The target is a VapC family toxin from a type II toxin-antitoxin system of Glycomyces. Its binding site combines exposed strand residues with neighboring loops and helices, and the binder is a helical minibinder of 63 residues.

Target sequence: MTDGLELSALGLLDTCTVIDFSEIDRAHLPKISAVCTITMAELEAGPHAARDDTAEEVRRRQRLQWAQVSFPDPLPFDRQAAATYGSAHLLYLSAGRKPRKFFADLLIASVAIANQLPLYTRNAKDFEPLRSMLDIREV

Starting binder sequence: SWRDMTMAEYLEAYIRNSHRLDIPVIHYLIAAAKHSPLSTGQLTEDERRRLVAQLEEALRRAQ

The predicted pose of the binder on its target:
Amino acid sequence: MTDGLELSALGLLDTCTVIDFSEIDRAHLPKISAVCTITMAELEAGPHAARDDTAEEVRRRQRLQWAQVSFPDPLPFDRQAAATYGSAHLLYLSAGRKPRKFFADLLIASVAIANQLPLYTRNAKDFEPLRSMLDIREV
Amino acid sequence: SWRDMTMAEYLEAYIRNSHRLDIPVIHYLIAAAKHSPLSTGQLTEDERRRLVAQLEEALRRAQ
């Protein structure tokens, strides 16, 4: 933060990283893991998307409950994040990518950029066009 | 390096350097210190109370 990346032990997790949280070596995660409201929205949809598979629906509901307890005040997608989204969108277009294919990723990345947080992801290459604005850490 | 810091050391350094801190991050840290199982087990009760008080003061200054 004030003297660069080495003082930041807070990081924003993307949705895939939250889903895999228990499988990731703690040494590769930030000391304090944050999530944003976009990730919570994706987790809220999870059980309903699995409604035809009772075992999977139950697993996703348990994951949602765990995430709600673990991340009690998720960072909002606010006006500052919305302003950042335009630059992120342009960088994807400039890299030859379709921003709509990466819509949730771009919203999450915009929260990370707006709050000056590194983004922790299982899929760093999905965020590659944003390296000029975002510290991307693959886990 | 922050990887060698305890949770309490990190939060104290963060508060000390918080002159331009984003208000949503301060809110997140307060909630995490008070309620998150991922954070509360890394602080003693005295550390948690002191750090929450410092974060609440930082929030007042930022507003």
């Amino acid at each position: 933060m004030t003297d660069g990346l080495e003082l930041s032990a807070l990081g924003l997790l993307d949705t895939c990283t939250v889903i895999d949280f228990s499988e990731i070596d703690r040494a590769h995660l930030p000391k304090i893991s944050a999530v944003c409201t976009i990730t919570m929205a994706e987790l809220e949809a999870g059980p309903h998307a699995a409604r035809d598979d009772t075992a999977e629906e139950v697993r996703r509901r348990q994951r949602l409950q765990w995430a709600q307890v673990s991340f009690p005040d998720p960072l909002p997608f606010d006006r500052q994040a919305a302003a950042t989204y335009g630059s992120a969108h342009l960088l994807y277009l400039s890299a030859g990518r379709k921003p709509r294919k990466f819509f949730a990723d771009l919203l999450i990345a915009s929260v990370a950029i707006a709050n000056q947080l590194p983004l922790y992801t299982r899929n760093a290459k999905d965020f590659e066009p944003l390296r000029s604005m975002l510290d991307i850490r693959e886990v | 390096s922050w990887r060698d810091m305890t949770m309490a050391e990190y939060l104290e350094a963060y508060i000390r350097n918080s002159h331009r801190l984003d208000i949503p991050v301060i809110h997140y840290l307060i909630a995490a210190a008070k309620h998150s199982p991922l954070s509360t087990g890394q602080l003693t009760e005295d550390e948690r109370r002191r750090l929450v008080a410092q974060l609440e003061e930082a929030l007042r200054r930022a507003q």

All structures and binding outcomes described here come from computational prediction, not from measurement.

At the start, the binder's Trp2, Met5 and first helix lie against a target patch around Ala9, Lys31 and Ile32. The second helix crosses target Leu10, Ser33, Ala34 and Leu75 and reaches Asn115, while the third begins beside target Phe21, Ser70 and Phe71. Each design is compared with the template, meaning the best design so far, which is initially the starting sequence. All changes are made in the binder.

The grip of the L29Y+A31K design on the target is predicted to loosen sharply. In the template, binder Leu29 rests against target Leu10 and Ile32, and binder Ala31 against target Asp73. The variant cannot be placed reliably, so its contacts are unknown. Tyrosine may crowd the aliphatic patch, or lysine may fit poorly despite the nearby negative charge, but the two effects cannot be separated.

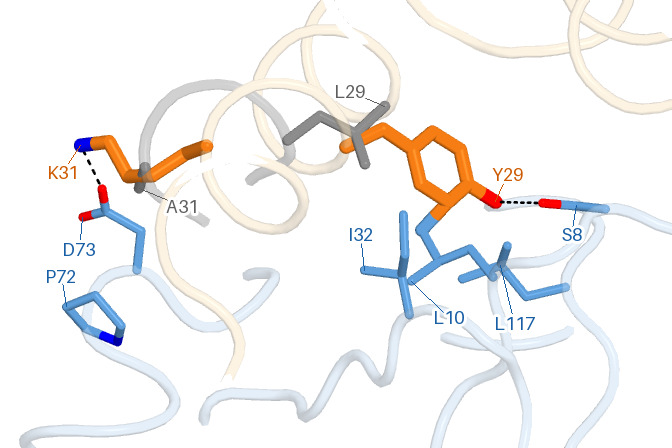
L29Y+A31K is shown with old side chains in gray, new ones in orange and target residues, including Leu10, Ile32 and Asp73, in blue. Only one of the repeated predictions is pictured each time, with dashes for its possible hydrogen bonds; the text counts only contacts that most of the models share.

What is modeled next is L38M, and it appears to impair binding severely. Binder Leu38, in the third helix, nestles against target Phe21, Ser70 and Phe71, whereas methionine yields no dependable binding arrangement. Both side chains are nonpolar, which suggests that hydrophobicity alone does not satisfy this spot.

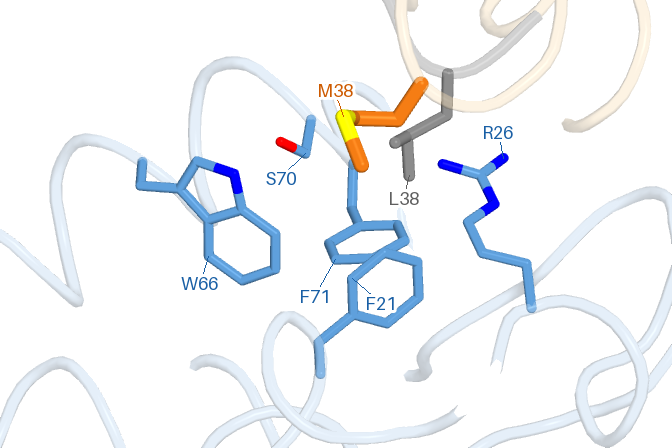
L38M is shown beside target Phe21, Trp66, Ser70 and Phe71.

The L38F design is predicted to bind far less avidly than the template. An aromatic ring might seem a natural partner for target Phe21 and Phe71, yet the binder's placement again becomes uncertain. The rigid ring may not fit the space that leucine occupies.

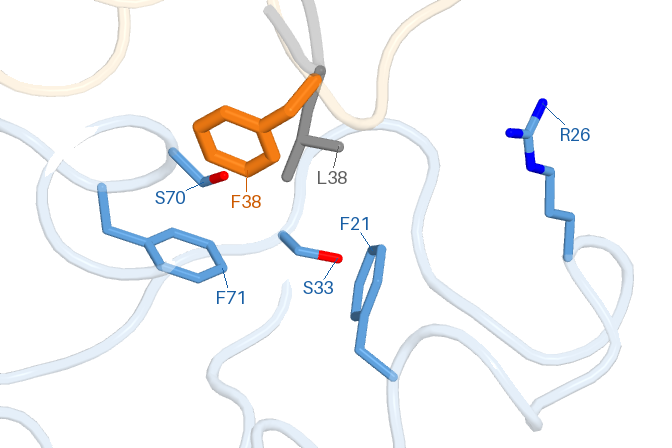
L38F is shown with target Phe21, Ser33, Ser70 and Phe71.

The predicted effect of M7Y+P24Y on binding is negative. Binder Met7, in the first helix, lies on target Lys31 and Ile32, and binder Pro24, early in the second, meets target Pro76. With both replaced by bulky tyrosines, no trustworthy complex emerges, and either change could be responsible.

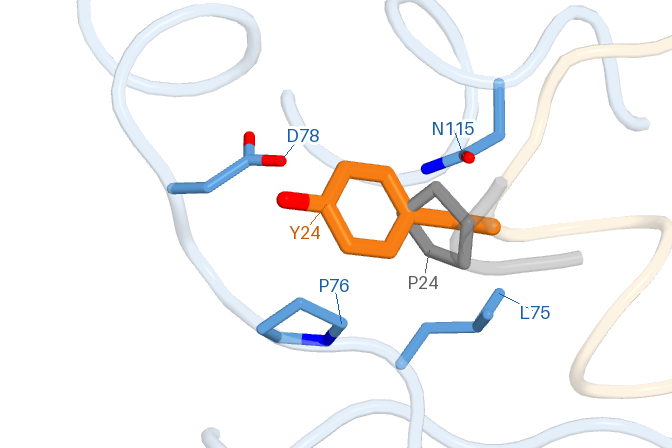
P24Y is shown near target Leu75, Pro76, Asp78 and Asn115.

With Y14F+H27N, the computed grip neither tightens nor loosens. Binder Tyr14, in the first helix, has no consistent target partner in this template, while phenylalanine settles against target Leu7 and Ala9. Binder position 27 only grazes target Asp73 as either histidine or asparagine. The added nonpolar contact brings no net benefit, and the template stays.

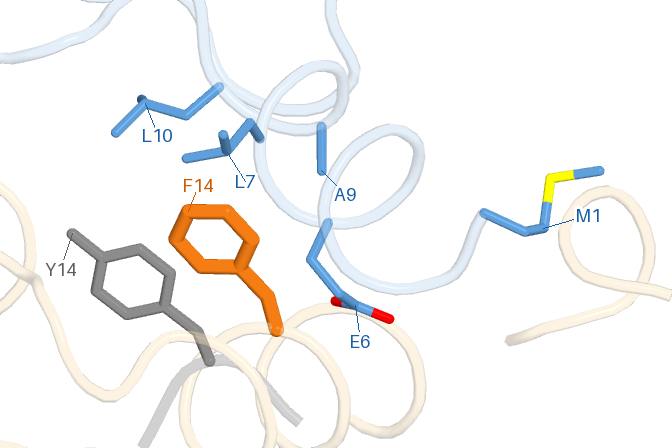
Y14F is shown alongside target Leu7, Ala9 and Leu10.

Modeling M7L+A31I suggests that it impairs binding. Branched side chains replace the binder's flexible Met7, beside target Lys31 and Ile32, and its small Ala31, beside target Asp73. Either might fit awkwardly, but the predicted complex is too uncertain to show which.

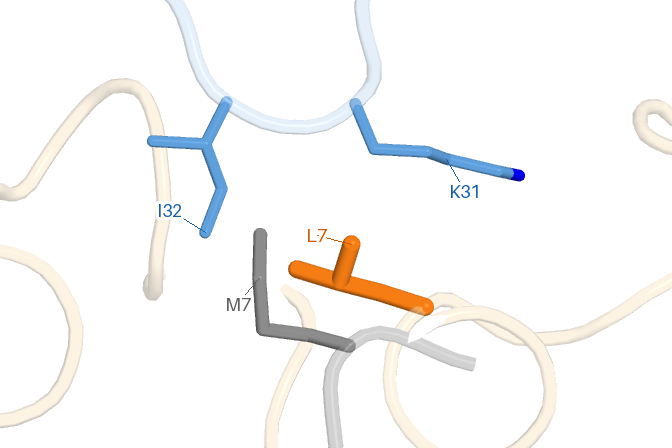
M7L is shown next to target Lys31 and Ile32.

The D22T+H27N design is expected to bind far more avidly than the template. Binder Asp22, in the loop before the second helix, only brushes target Ala114, Asn115 and Gln116, whereas threonine sits against Asn115 and hydrogen bonds to it. Binder position 27 remains marginal. Elsewhere, binder Arg20 gains contact with target Gln116, and binder Val25 and Tyr28 with target Leu10. A neutral hydrogen-bonding side chain plausibly seats the loop and adjoining helix better, although neither change is tested alone. The pair is carried forward in the new template.

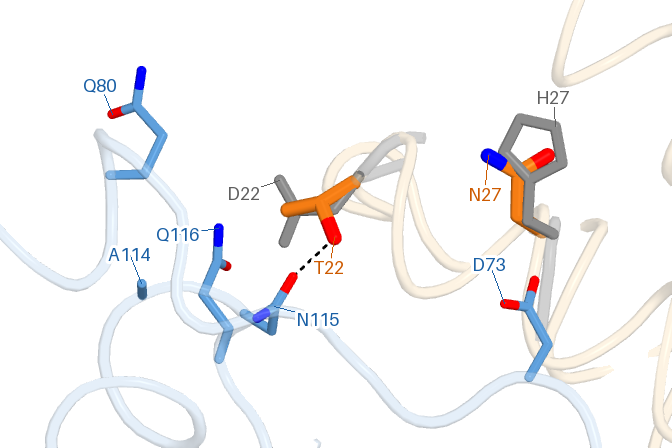
D22T+H27N is shown with target Asp73, Ala114, Asn115 and Gln116.

The computed effect of L38G on binding is negative. Glycine has no side chain to replace leucine's contacts with target Phe21, Ser70 and Phe71, and it may also loosen the third helix. Binder Pro37 parts from target Val69, and binder Trp2 from target Leu7.

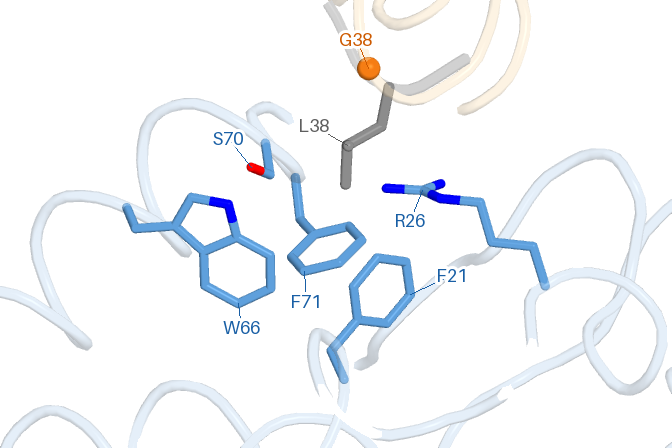
L38G is shown near target Phe21, Ser70 and Phe71.

The modeled grip of the R20L design is about the same as the template's. Binder Arg20, at the end of the first helix, leans on target Gln116, which leucine hardly reaches. Binder Ser36 also loses touch with target Pro72. Neither contact seems essential, and the change is not kept.

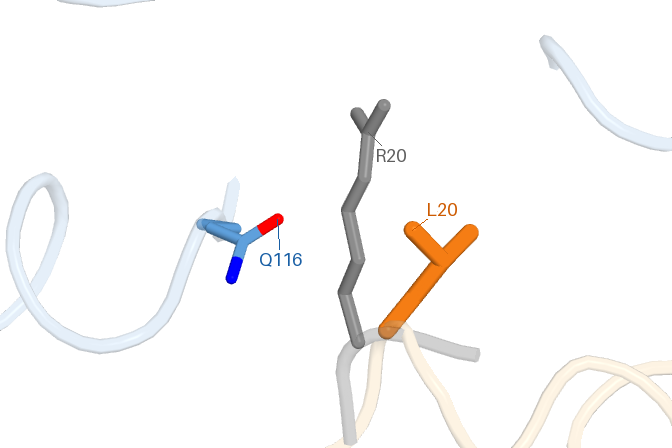
R20L is shown beside target Gln116.

What is modeled in this case is Y28W+H35M, and it appears to weaken binding. Binder Tyr28, in the second helix, spreads across target Leu10, Ser33, Ala34 and Asp73 through Leu75, and hydrogen bonds to the Ser33 backbone. Tryptophan covers similar ground but loses that bond. In the following binder loop, methionine gives up the contact His35 makes with target Pro72. Binder Val25, Pro37 and Leu38 also separate from target Leu10, Val69 and Phe21, respectively, suggesting a wider shift that either change could cause.

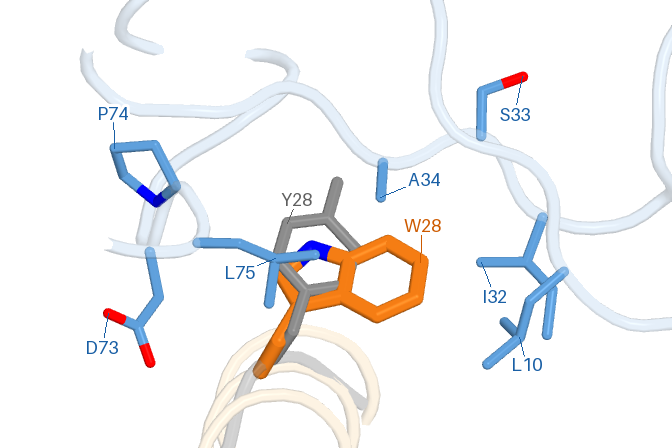
Y28W is shown among target Leu10, Ile32, Ser33, Ala34, Asp73 and Leu75.

The M7R design is predicted to bind less avidly than the template. Binder Met7 lies along target Lys31. Arginine hydrogen bonds to that residue's backbone but brings a positive charge close to target Arg26, while binder His35 loses contact with target Pro72. Repulsion may cost more than the new bond returns.

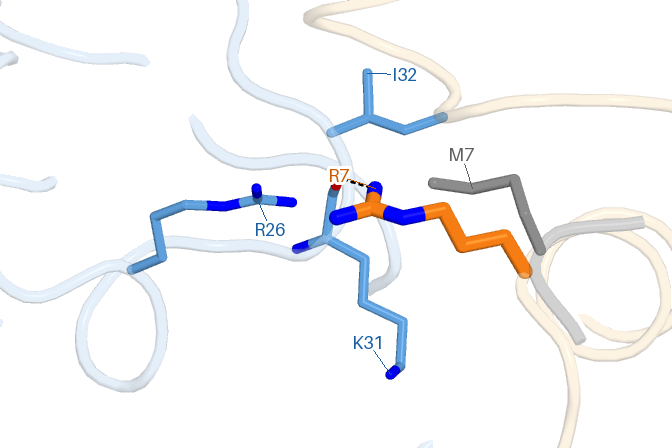
M7R is shown with target Arg26, Lys31 and Ile32.

The modeled effect of S39V on binding is positive. Binder Ser39, in the third helix, rests on target Ile32, while valine only skims it, so the contacts do not explain the gain. S39V joins the template.

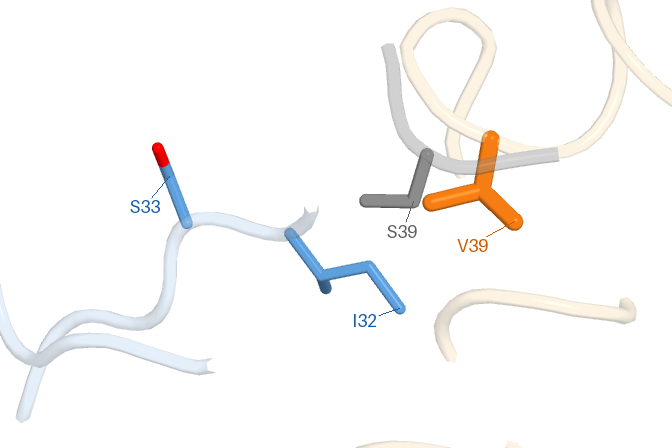
S39V is shown near target Ile32 and Ser33.

The grip of the R3K design is expected neither to tighten nor to loosen. Binder position 3 lies in the opening loop, where neither arginine nor lysine consistently meets the target in this template. The swap also preserves the positive charge, so it probably alters little. Arg3 stays.

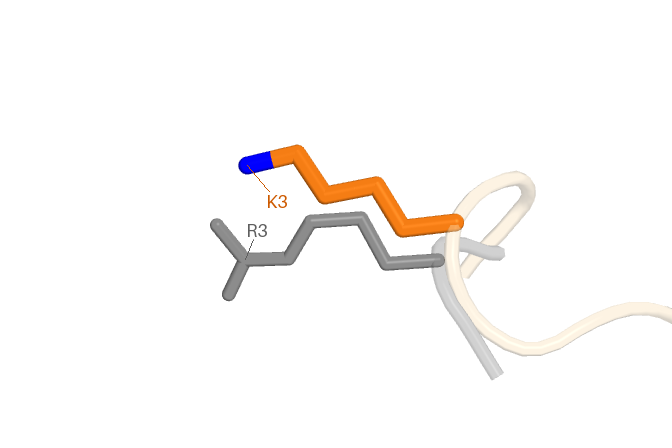
R3K is shown with no target residue close enough to be drawn.

When Y10V is modeled, it appears to enhance binding greatly. Binder Tyr10, in the first helix, touches target Ser8 and Lys31 and hydrogen bonds to the backbone of target Leu7. Valine forfeits that bond and sits against target Ala9 and Lys31. Binder Trp2 now meets target Ser8 and hydrogen bonds to it, although binder Arg3 comes near the similarly charged target Arg137. The smaller side chain may let the opening loop settle more snugly, helping a neighbor at the expense of its own bond. This design becomes the template.

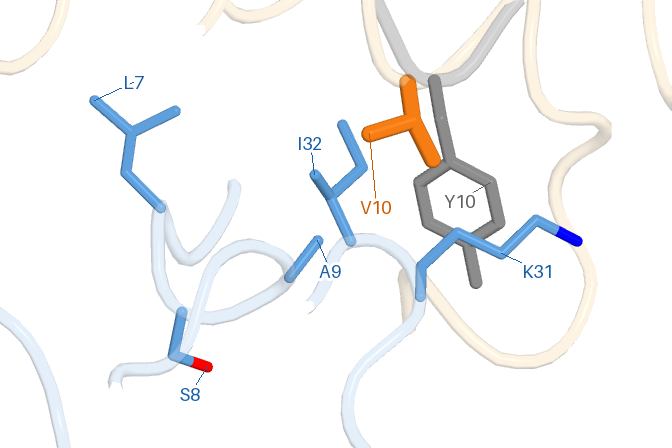
Y10V is shown beside target Leu7, Ser8, Ala9 and Lys31.

The R3L+L21G design is expected to bind less avidly than the template. Binder Arg3 now hydrogen bonds to the backbone of target Ala27, and leucine removes that bond along with the charge near target Arg137. Glycine erases the faint contact between binder Leu21, in the loop after the first helix, and target Leu7. Binder Leu29 regains target Leu10 and Ile32, but binder Tyr14 loses the hydrogen bonds it makes in this template to the backbone of target Leu7, Ala9 and Leu10. The lost bonds or a more flexible loop could be responsible.

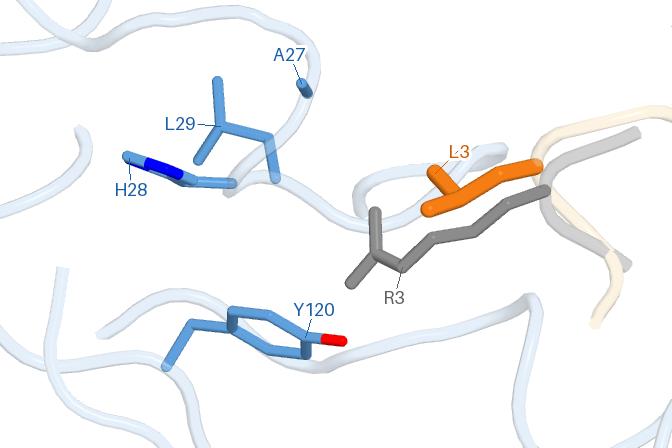
R3L is shown near target Ala27, His28, Leu29 and Tyr120.

The predicted effect of M5V+L11P on binding is strongly negative. Binder position 5, in the opening loop, bonds to target Lys31 through its backbone, and valine preserves this. Proline, however, loses the contact between binder Leu11 and target Ile32 and, lacking a backbone amide hydrogen, may distort the first helix. Binder Trp2, Arg3 and Tyr14 lose hydrogen bonds to target Ser8, Ala27 and Leu7, respectively, though binder Leu29 picks up target Leu10 and Ile32. Proline is a plausible cause, but it is not tested alone.

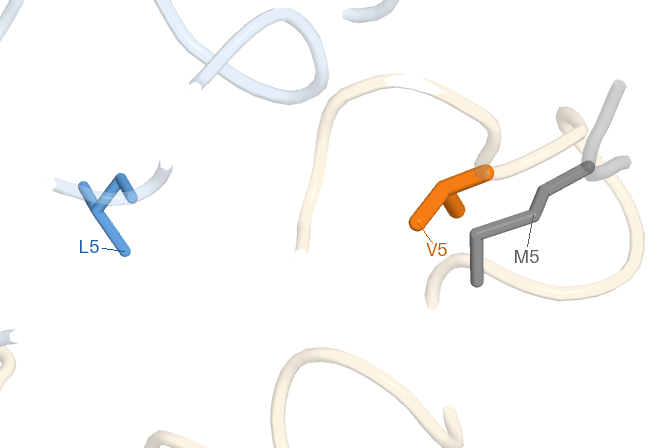
M5V is shown next to target Leu5.

With L38Q, the computed grip is about unchanged. Glutamine trades leucine's packing against target Phe21, Ser70 and Phe71 for hydrogen bonds to the backbone of target Ser33 and Ser70. Target Ile32 meanwhile gains binder Val39 and loses binder Leu11. Polar bonds apparently can stand in for nonpolar fit here, an option that methionine, phenylalanine and glycine lack. The template keeps leucine.

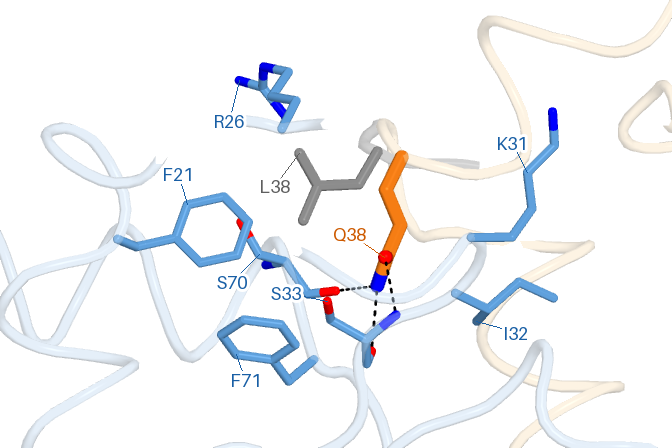
L38Q is shown with target Phe21, Ser33, Ser70 and Phe71.

What is modeled here is Y14F+Y28M, and it appears to leave binding essentially unaffected. Binder Phe14 still lies on target Leu7 and Leu10 but has no hydroxyl to bond with the target backbone. Binder Met28 keeps target Leu10, Ala34 and Leu75 while losing Phe71, Asp73 and the bond to Ser33. Binder Met5, Leu29 and Ser36 gain contact with target Glu6, Ile32 and Ser70, respectively, as binder Val25 leaves target Leu117 and binder Ser36 leaves target Pro72. The retained nonpolar packing and new contacts may offset the missing bonds. The pair is not carried forward.

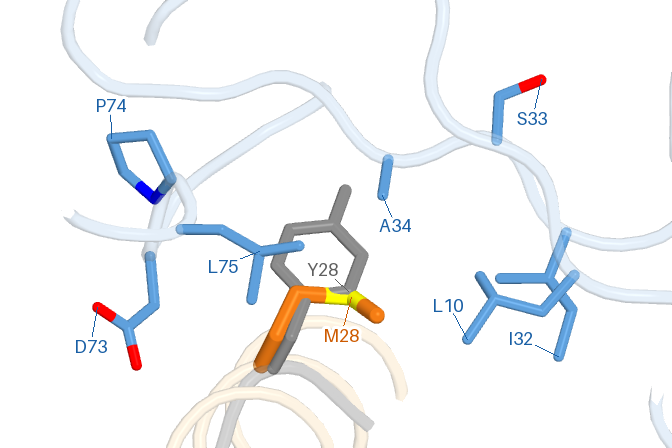
Y28M is shown among target Leu10, Ser33, Ala34, Asp73 and Leu75.

The best design overall is Y10V+D22T+H27N+S39V. It is predicted to bind far better than the starting sequence, and its interface is modeled with confidence.

Final binder sequence: SWRDMTMAEVLEAYIRNSHRLTIPVINYLIAAAKHSPLVTGQLTEDERRRLVAQLEEALRRAQ

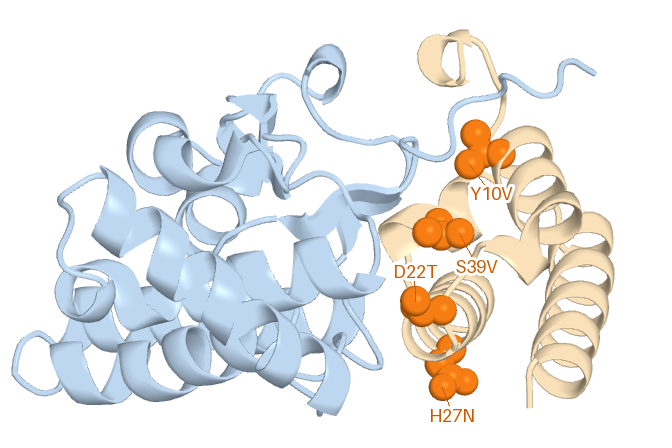
The final complex is shown with the target in pale blue, the binder in pale orange and the side chains that differ from the start as orange spheres.

Against this target, the predictions favor a closely fitted, mostly nonpolar surface edged with hydrogen bonds. On the target patch from Leu7 to Leu10 and around Lys31 and Ile32, they favor binder Trp2, Met7 and Leu11, a small valine at position 10 and an aromatic ring at 14. In the center, binder position 28 does well with a side chain that covers target Leu10, Ala34 and Leu75, either tyrosine or, alongside Y14F, methionine. Near target Asn115, they favor a neutral hydrogen-bonding threonine at binder position 22, tested together with Asn27. Beside target Phe21 and Phe71, binder position 38 suits leucine, or a glutamine that bonds to the nearby backbone, and valine is preferred to serine at 39 for reasons the contacts leave open.

The predictions disfavor methionine, phenylalanine or glycine at binder position 38, and arginine at position 7, close to target Arg26. Less certainly, because these changes come in pairs, they also argue against proline within the first helix, bulkier side chains at binder positions 24, 28, 29 and 31, and replacing binder Arg3 and Leu21 with leucine and glycine.